Biochemist: The target is an EthD domain-containing protein from Bacillales: MAKMVIMYEEPKDKEKFDEHYFNVHVPLGRNIPNIIKDSVHRVVGSQNTQLNLYLITILEFENMEKLQKAFASPEAKLAEEDGQNFFQYLEKPPIISIID

The starting antibody Fv, numbered sequentially along each chain, is: VH: QVQLVQSGSELKKPGASVKVSCKASGYIVQLYPMNWVRQAPGQGLEWMGWINLNTGKPTYAQGFTGRFVFSLDTSVSTAYLQISSLKAEDTAVYYCARSLYLELGDKIWVLGMDVWGQGTTVTVSS VL: DIQMTQSPSTLSASVGDRVTITCRASQSIDDDLAWYQQKPGKAPKLLIYKADSLDSGVPSRFSGSGSGTEFTLTISSLQPDDFATYYCQQLDDLPFTFGQGTKLEIK

Predicted complex (target, then binder):
């Protein structure tokens, strides 16, 4: 089991970020191969951190090998390229972690 | 569109310095390390090292731990290679290239250098 | 450092030929190998990552195989556009060393 956790801090423009992320980016991400489960979570609160967390996307894969191939896929490259379209609405780049 | 655009060719004398720029566009530059690759005339590719564009931490291959400095300016999405005390043997094409990279503790994942700059020719002659 | 040795250094072939280029690592690198194509005066272009996966837009006549210490790049039917120098690179451990290159020339 391997998961990619993508954390976004509060955007400069929440409305434009949300509109693009949910209507354009999420559908592109769902085309990525080998995803068992994807979920997007709004952060309702945080404690003991200086991060102003806003939104967390979790992508689940069968194993690390499947995650690596998905990350290198043409579909993942399209999703990555789309990231530039909403990054202008962010103050900071997303934080990416891989967990089991 | 993801691209890397490098500064123009340089003609230098031995002992001078040069600073090659590599401007990234079309992606979030802090998410991907920037590699520097050297190619001397008629020779193969040589990995010089890379720089983490989020932290500014460089890593150099052994032959590049002296006169070569990687740096960045995130405000203009630009990485730099500076070479001091230029020697004739530094004559080469210098490429920047990004790679997909994940650091997980002490394990590094790199899938390949998928986007390359056009190269900058540095000529060092007396 | 992990040394990468390519063979042959130079290969002469004709359009339509099947060609194979070999890359050998001095220690196991699992499947952490990439192949690049470089034409004169141009930047390298990624062809294959993880030993056998084609990068986006790479023609299907290119294929890669291998794991551990021995890897191959195969072009099933050589086209005029394929005359170039090919490099392997290991991505298992720092420093990420290249092979010395294989120049594929028209016969």
């Amino acid at each position: 089991m391997a998961k990619m956790v993508i954390m976004y801090e509060e955007p400069k423009d929440k409305e434009k970020f949300d509109e693009h992320y949910f209507n354009v980016h999420v559908p592109l991400g769902r085309n990525i191969p080998n995803i068992i489960k994807d979920s997007v979570h709004r952060v309702v609160g945080s404690q003991n951190t200086q991060l102003n967390l806003y939104l967390i996307t979790i992508l689940e894969f069968e194993n690390m090998e499947k995650l690596q191939k998905a990350f290198a896929s043409p579909e993942a490259k399209l999703a990555e390229e789309d990231g530039q379209n909403f990054f202008q609405y962010l103050e900071k780049p997303p934080i990416i972690s891989i967990i089991d | 569109q993801v691209q890397l655009v490098q500064s123009g060719s340089e003609l230098k004398k031995p002992g001078a310095s040069v600073k090659v720029s590599c401007k990234a566009s079309g992606y979030i530059v802090q998410l991907y390390p920037m590699n520097w690759v050297r190619q001397a005339p008629g020779q193969g590719l040589e990995w010089m090292g890379w720089i983490n564009l989020n932290t500014g931490k460089p890593t150099y291959a052994q032959g590049f731990t002296g006169r070569f400095v990687f740096s960045l300016d995130t405000s203009v999405s630009t990485a730099y290679l500076q070479i001091s005390s230029l020697k004739a043997e530094d004559t080469a094409v210098y490429y920047c290239a990004r790679s997909l990279y994940l650091e997980l503790g002490d394990k590094i994942w790199v899938l390949g250098m998928d986007v390359w700059g056009q190269g900058t020719t540095v000529t060092v002659s007396s | 450092d992990i040394q990468m040795t390519q063979s042959p250094s130079t290969l002469s072939a004709s359009v339509g030929d099947r060609v194979t280029i070999t890359c050998r690592a001095s220690q196991s690198i699992d499947d952490d190998l990439a192949w690049y194509q470089q034409k004169p005066g141009k930047a390298p272009k990624l062809l294959i990552y993880k030993a056998d996966s084609l990068d986006s837009g790479v023609p299907s006549r290119f294929s890669g195989s291998g794991s551990g210490t021995e890897f191959t790049l195969t072009i099933s039917s050589l086209q005029p556009d394929d005359f170039a120098t090919y490099y392997c690179q290991q991505l298992d451990d720092l420093p990420f060393t290249f092979g010395q290159g294989t120049k594929l020339e028209i016969k």

Structural biologist: Every structure and binding outcome here is computed, not measured.

Biochemist: What does heavy Ile28→Phe do in CDR-H1?

Structural biologist: It is predicted to be damaging, so the starting design remains the current lead. The isoleucine rests against target Phe87, whereas phenylalanine gives no reliable model of the complex. The ring may be too bulky there.

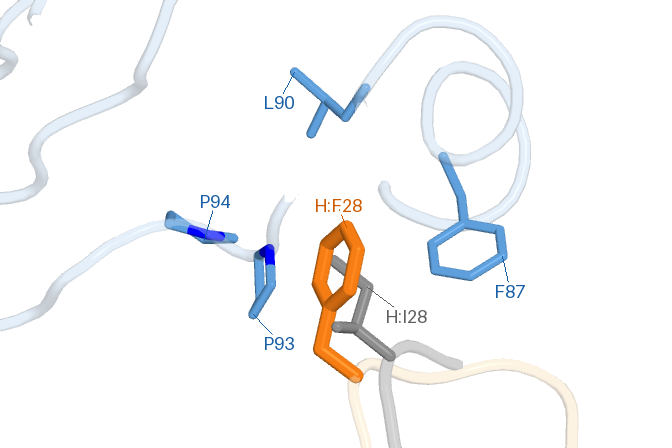
Heavy Ile28→Phe, old side chain gray and new orange, with target Phe87, Leu90, Pro93 and Pro94 in blue. In every panel, a dashed line is a polar contact in that particular model; a bond that most other predictions lack is treated as absent in the text.

Biochemist: And light Ser56→Gly, in CDR-L2?

Structural biologist: That is predicted to be tolerated, with no gain, and is not kept. Losing the side chain removes most of the contact with target Pro74, while heavy Tyr27 gains a backbone hydrogen bond to target Gln84. The serine seems dispensable.

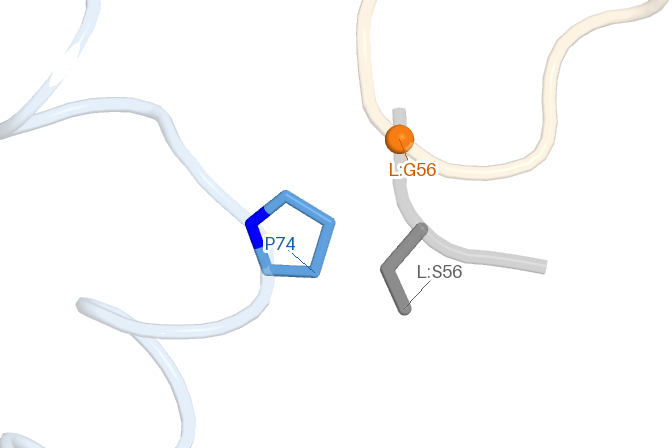
Light Ser56→Gly beside target Pro74.

Biochemist: What about its neighbour, light Asp55→Trp?

Structural biologist: This candidate is predicted to be damaging. The aspartate forms a salt bridge with target Lys77, which a neutral indole cannot replace. That loss may be the cause, though the new binding arrangement is uncertain.

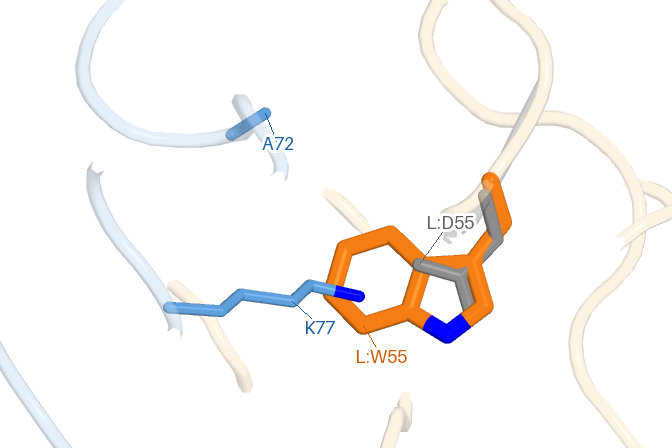
Light Asp55→Trp overlaid on the earlier pose, with target Ala72 and Lys77.

Biochemist: Suppose heavy Leu104→Val and Leu111→Asn in CDR-H3 come with light Ser53→Ile in CDR-L2?

Structural biologist: Together they are predicted to be advantageous, and this candidate becomes the current lead. Heavy 111 trades packing against target Ala72 for contact with target Phe71, its new amide hydrogen-bonding to that residue's backbone. Light 53, which only grazed target Lys69, now lays a nonpolar side chain over target Ala72 and Pro74. The shorter heavy Val104 eases away from target Ile98.

Elsewhere, heavy Trp109 gains contact with target Phe71, and heavy Arg98 loses its salt bridge to target Glu80. No single edit can take the credit.

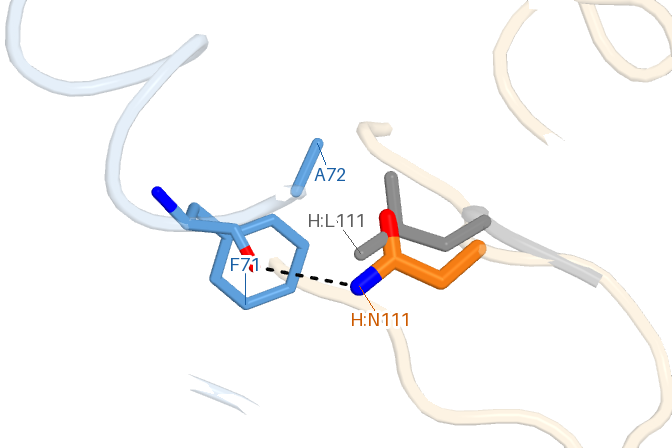
Heavy Leu111→Asn with target Phe71 and Ala72, the old binder overlaid on the new pose.

Biochemist: How does heavy Asn111→Ile compare with that?

Structural biologist: It is predicted to be severely damaging. Isoleucine's side chain cannot hydrogen-bond to the target Phe71 backbone, and no dependable pose emerges. The polar contact probably matters, although isoleucine's branching could also fit poorly.

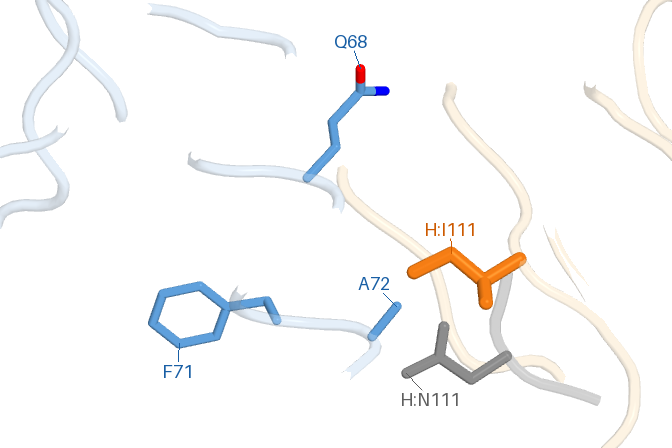
Heavy Asn111→Ile with target Gln68, Phe71 and Ala72.

Biochemist: What of heavy Leu53→Met, in CDR-H2?

Structural biologist: The prediction is neutral, so leucine stays. Neither residue touches the target consistently. Heavy Trp109 picks up target Met64, while heavy Tyr27 lets go of target Gln84.

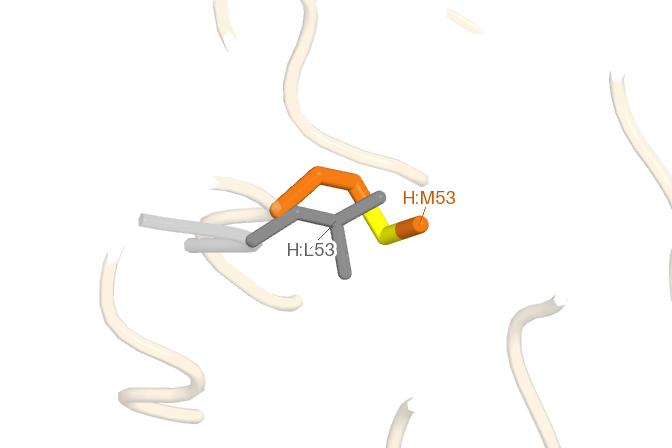
Heavy Leu53→Met, with no target residue close enough to draw.

Biochemist: And heavy Trp109→Phe, in CDR-H3?

Structural biologist: That is predicted to be very damaging. Tryptophan spans target Leu67, Gln68 and Phe71 along a helix, and with phenylalanine the antibody cannot be placed reliably. A single ring may cover too little of that surface.

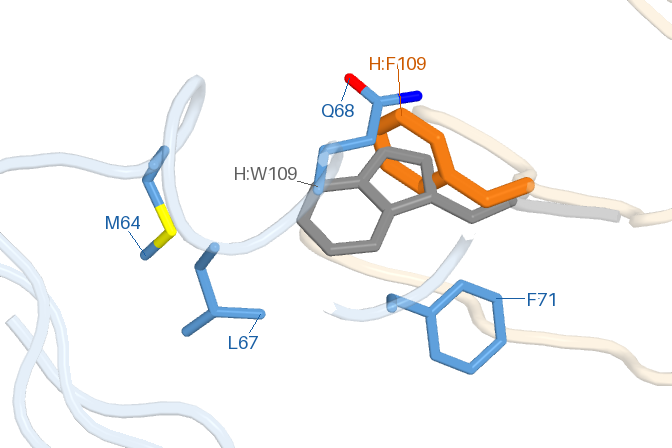
Heavy Trp109→Phe overlaid on the earlier pose, with target Met64, Leu67, Gln68 and Phe71.

Biochemist: What happens with heavy Gly26→Val in CDR-H1, heavy Val104→Thr and light Ile53→Ser?

Structural biologist: The set is predicted to be tolerated, leaving the current lead unchanged. Glancing contacts become closer packing, for heavy Val26 against target Gln84 and for heavy Thr104 against target Met64 and Ile98. However, light 53 gives up target Ala72 and Pro74. The pose also shifts, and heavy Tyr32 loses its hydrogen bond to target Glu80. Gains and losses plausibly cancel.

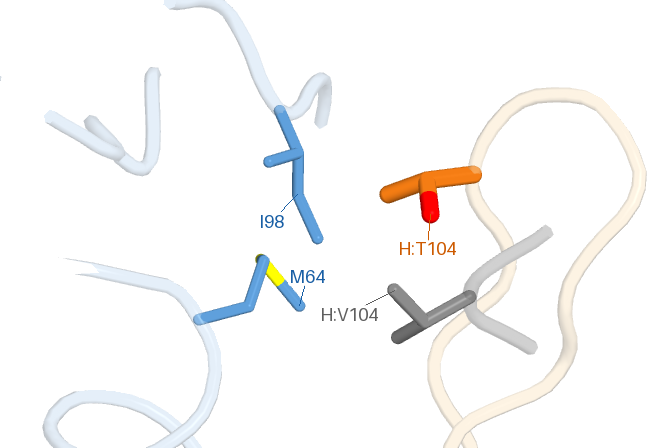
Heavy Val104→Thr with target Met64 and Ile98.

Biochemist: How about heavy Arg98→Gln, at the base of CDR-H3?

Structural biologist: Essentially no change is predicted, and it is not adopted. The arginine only skims target Gln84, and glutamine has no lasting contact, so the charge seems unnecessary here. Nearby, heavy Leu100 gains packing against target Lys77 and Glu80.

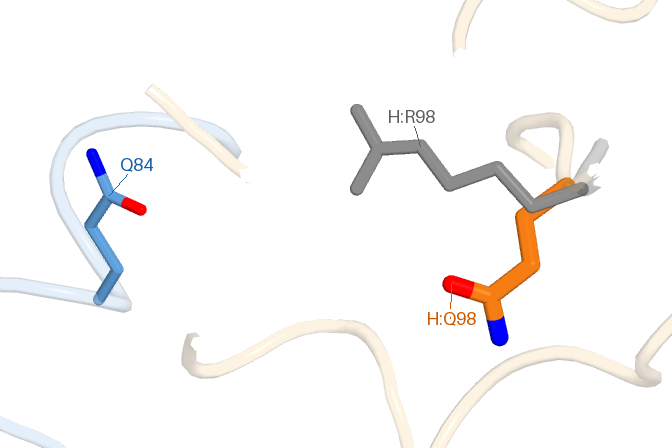
Heavy Arg98→Gln near target Gln84.

Biochemist: What does heavy Trp109→Arg do?

Structural biologist: It is predicted to be highly damaging, with no trustworthy pose. Arginine is long, but its charge probably suits target Leu67 and Phe71 much less than the indole does.

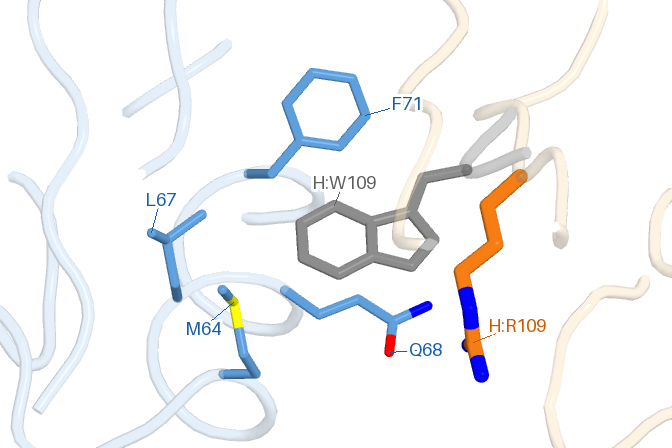
Heavy Trp109→Arg overlaid on the earlier pose, with target Met64, Leu67, Gln68 and Phe71.

Biochemist: And heavy Trp109→Ser?

Structural biologist: This too is predicted to be severely damaging. The complex is uncertain, but a small polar side chain presumably leaves bare the patch that tryptophan covers.

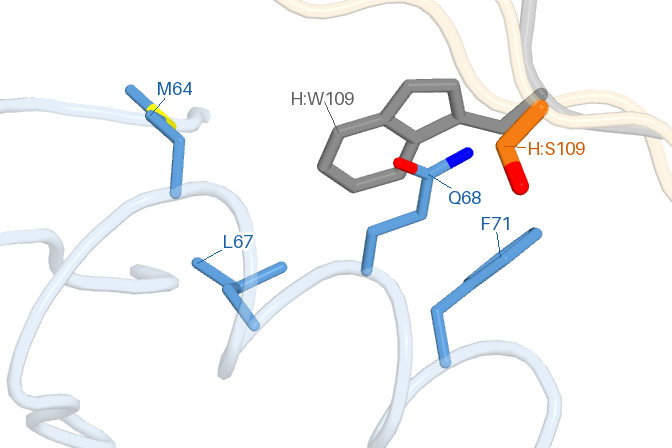
Heavy Trp109→Ser overlaid on the earlier pose, with target Met64, Leu67, Gln68 and Phe71.

Biochemist: What about heavy Leu100→Ile and Tyr101→His in CDR-H3, plus light Tyr49→Phe in the framework?

Structural biologist: The combination is predicted to be very damaging. In the current lead, heavy Leu100 lies against target Phe71, which heavy Tyr101 merely brushes. Light Tyr49 contacts target Ala72 and hydrogen-bonds to its backbone. Phenylalanine lacks the hydroxyl for that bond, but with simultaneous edits and no reliable pose, the cause stays open.

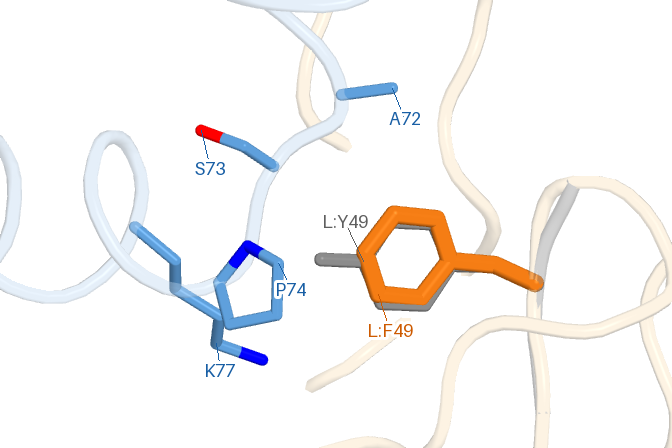
Light Tyr49→Phe overlaid on the earlier pose, with target Ala72, Ser73, Pro74 and Lys77.

Biochemist: How does heavy Pro33→Ser fare in CDR-H1?

Structural biologist: It is predicted to be advantageous and joins the current lead. Neither residue holds a target contact, so the effect looks indirect, perhaps from freeing the loop of proline's constraint. Heavy Leu31 gains target Glu80 and Ile96, and heavy Arg98 forms a salt bridge with target Glu81. In exchange, heavy Ile28 leaves target Phe87, and heavy Tyr32 loses its hydrogen bond to target Glu80.

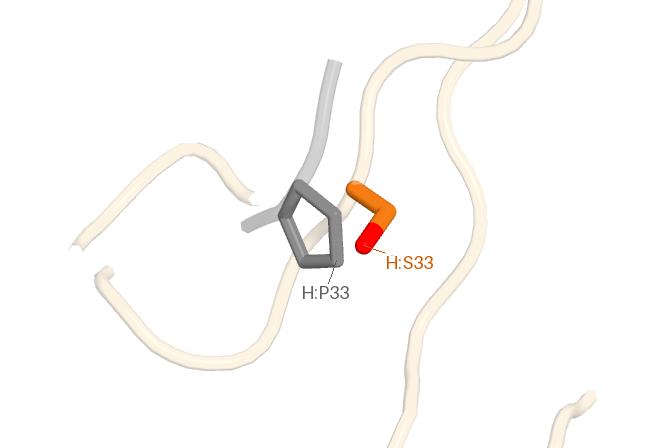
Heavy Pro33→Ser, with no target residue close enough to draw.

Biochemist: And next door, heavy Tyr32→Trp?

Structural biologist: It is predicted to be tolerated, but is not carried forward. Both rings sit against target Glu80, and the larger one apparently adds nothing.

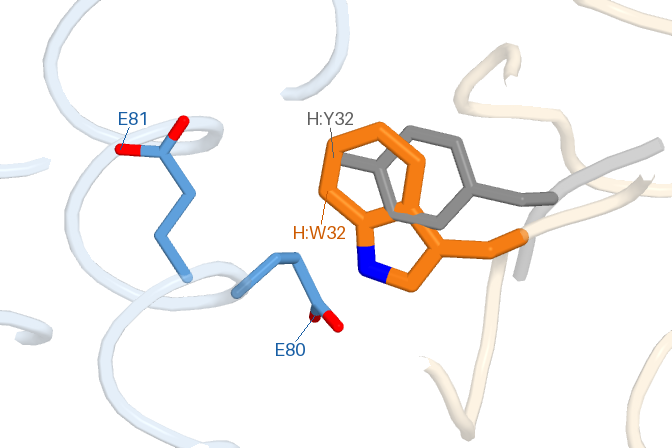
Heavy Tyr32→Trp with target Glu80 and Glu81.

Biochemist: What about heavy Leu100→Glu?

Structural biologist: The predicted effect is neutral, and leucine stays. Leucine contacts target Phe71 and Glu80. Glutamate keeps the former contact but brings a like charge near the latter. The contacts do not explain why that costs so little.

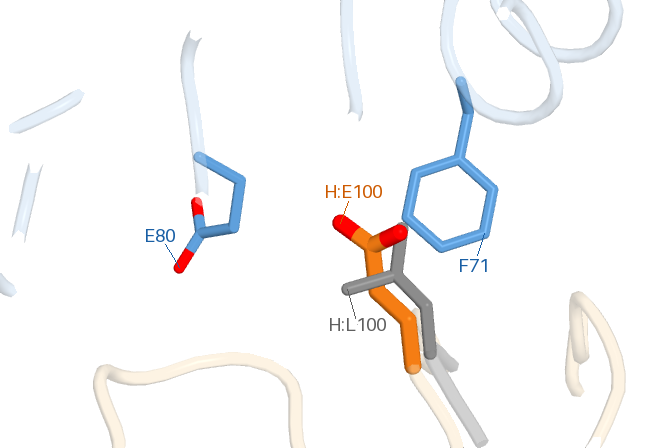
Heavy Leu100→Glu with target Phe71 and Glu80.

Biochemist: What does heavy Leu53→Met do now, alongside heavy Ser33?

Structural biologist: Here it is predicted to be advantageous, and it enters the current lead. The position still has no consistent target contact. Heavy Ile28 regains target Phe87 and heavy Tyr32 its hydrogen bond to target Glu80, while heavy Leu31 loses target Ile96. Since the edit is neutral with heavy Pro33, it may act through the shape of CDR-H1.

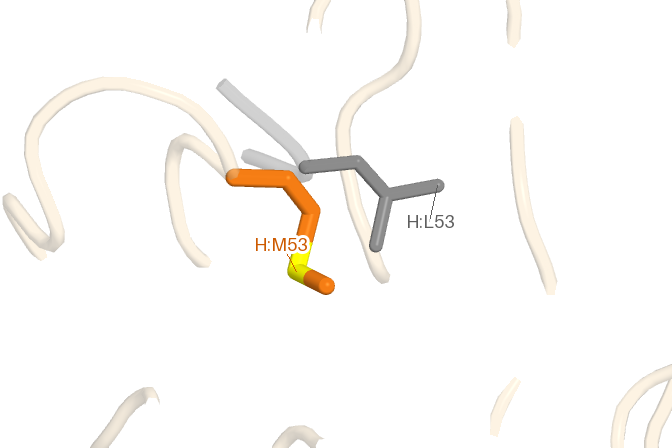
Heavy Leu53→Met, with no target residue within drawing range.

Biochemist: And heavy Trp109→Lys?

Structural biologist: That is predicted to be strongly damaging. Tryptophan now covers target Met64, Leu67, Gln68 and Phe71, of which lysine keeps only Gln68. Heavy Val104 also loses target Ile98. New packing elsewhere, such as heavy Leu102 against target Met4, apparently cannot replace the lost hydrophobic contact.

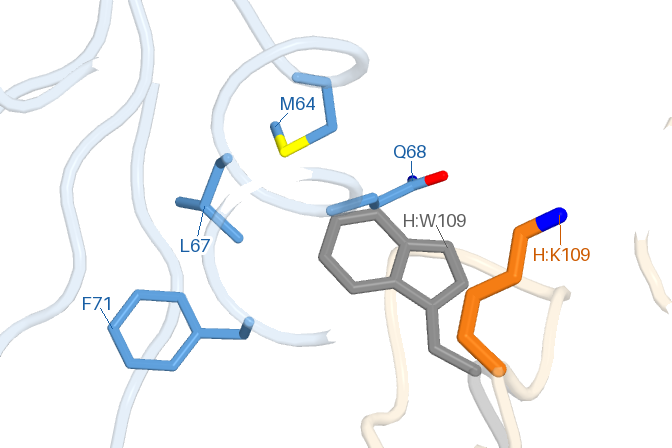
Heavy Trp109→Lys with target Met64, Leu67, Gln68 and Phe71.

Biochemist: Which candidate is best overall?

Structural biologist: The one carrying heavy Pro33→Ser, Leu53→Met, Leu104→Val and Leu111→Asn, with light Ser53→Ile. It is predicted to be far better than the start, with a confidently modelled interface: VH: QVQLVQSGSELKKPGASVKVSCKASGYIVQLYSMNWVRQAPGQGLEWMGWINMNTGKPTYAQGFTGRFVFSLDTSVSTAYLQISSLKAEDTAVYYCARSLYLEVGDKIWVNGMDVWGQGTTVTVSS VL: DIQMTQSPSTLSASVGDRVTITCRASQSIDDDLAWYQQKPGKAPKLLIYKADILDSGVPSRFSGSGSGTEFTLTISSLQPDDFATYYCQQLDDLPFTFGQGTKLEIK

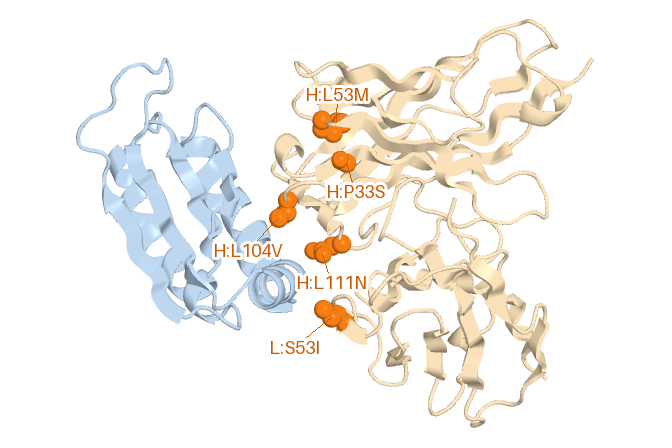
The final complex, target pale blue and binder pale orange, with side chains that differ from the start as orange spheres.

Biochemist: So what does this target want from a binder?

Structural biologist: Most clearly, the predictions favor tryptophan's broad ring system at heavy 109, across target Met64, Leu67, Gln68 and Phe71. They also favor a hydrogen-bonding asparagine at heavy 111 for the target Phe71 backbone, an acidic light Asp55 opposite target Lys77, and an aliphatic heavy Ile28 against target Phe87. Light Tyr49 and Ile53 cover target Ala72, though neither is edited alone. Heavy Ser33, and Met53 in its presence, seem to help indirectly.

They disfavor smaller or positively charged residues at heavy 109, isoleucine at heavy 111, and bulky aromatics at heavy 28 or light 55. Heavy 32, 98 and 100 and light 56 look more forgiving, at least for the single edits tried.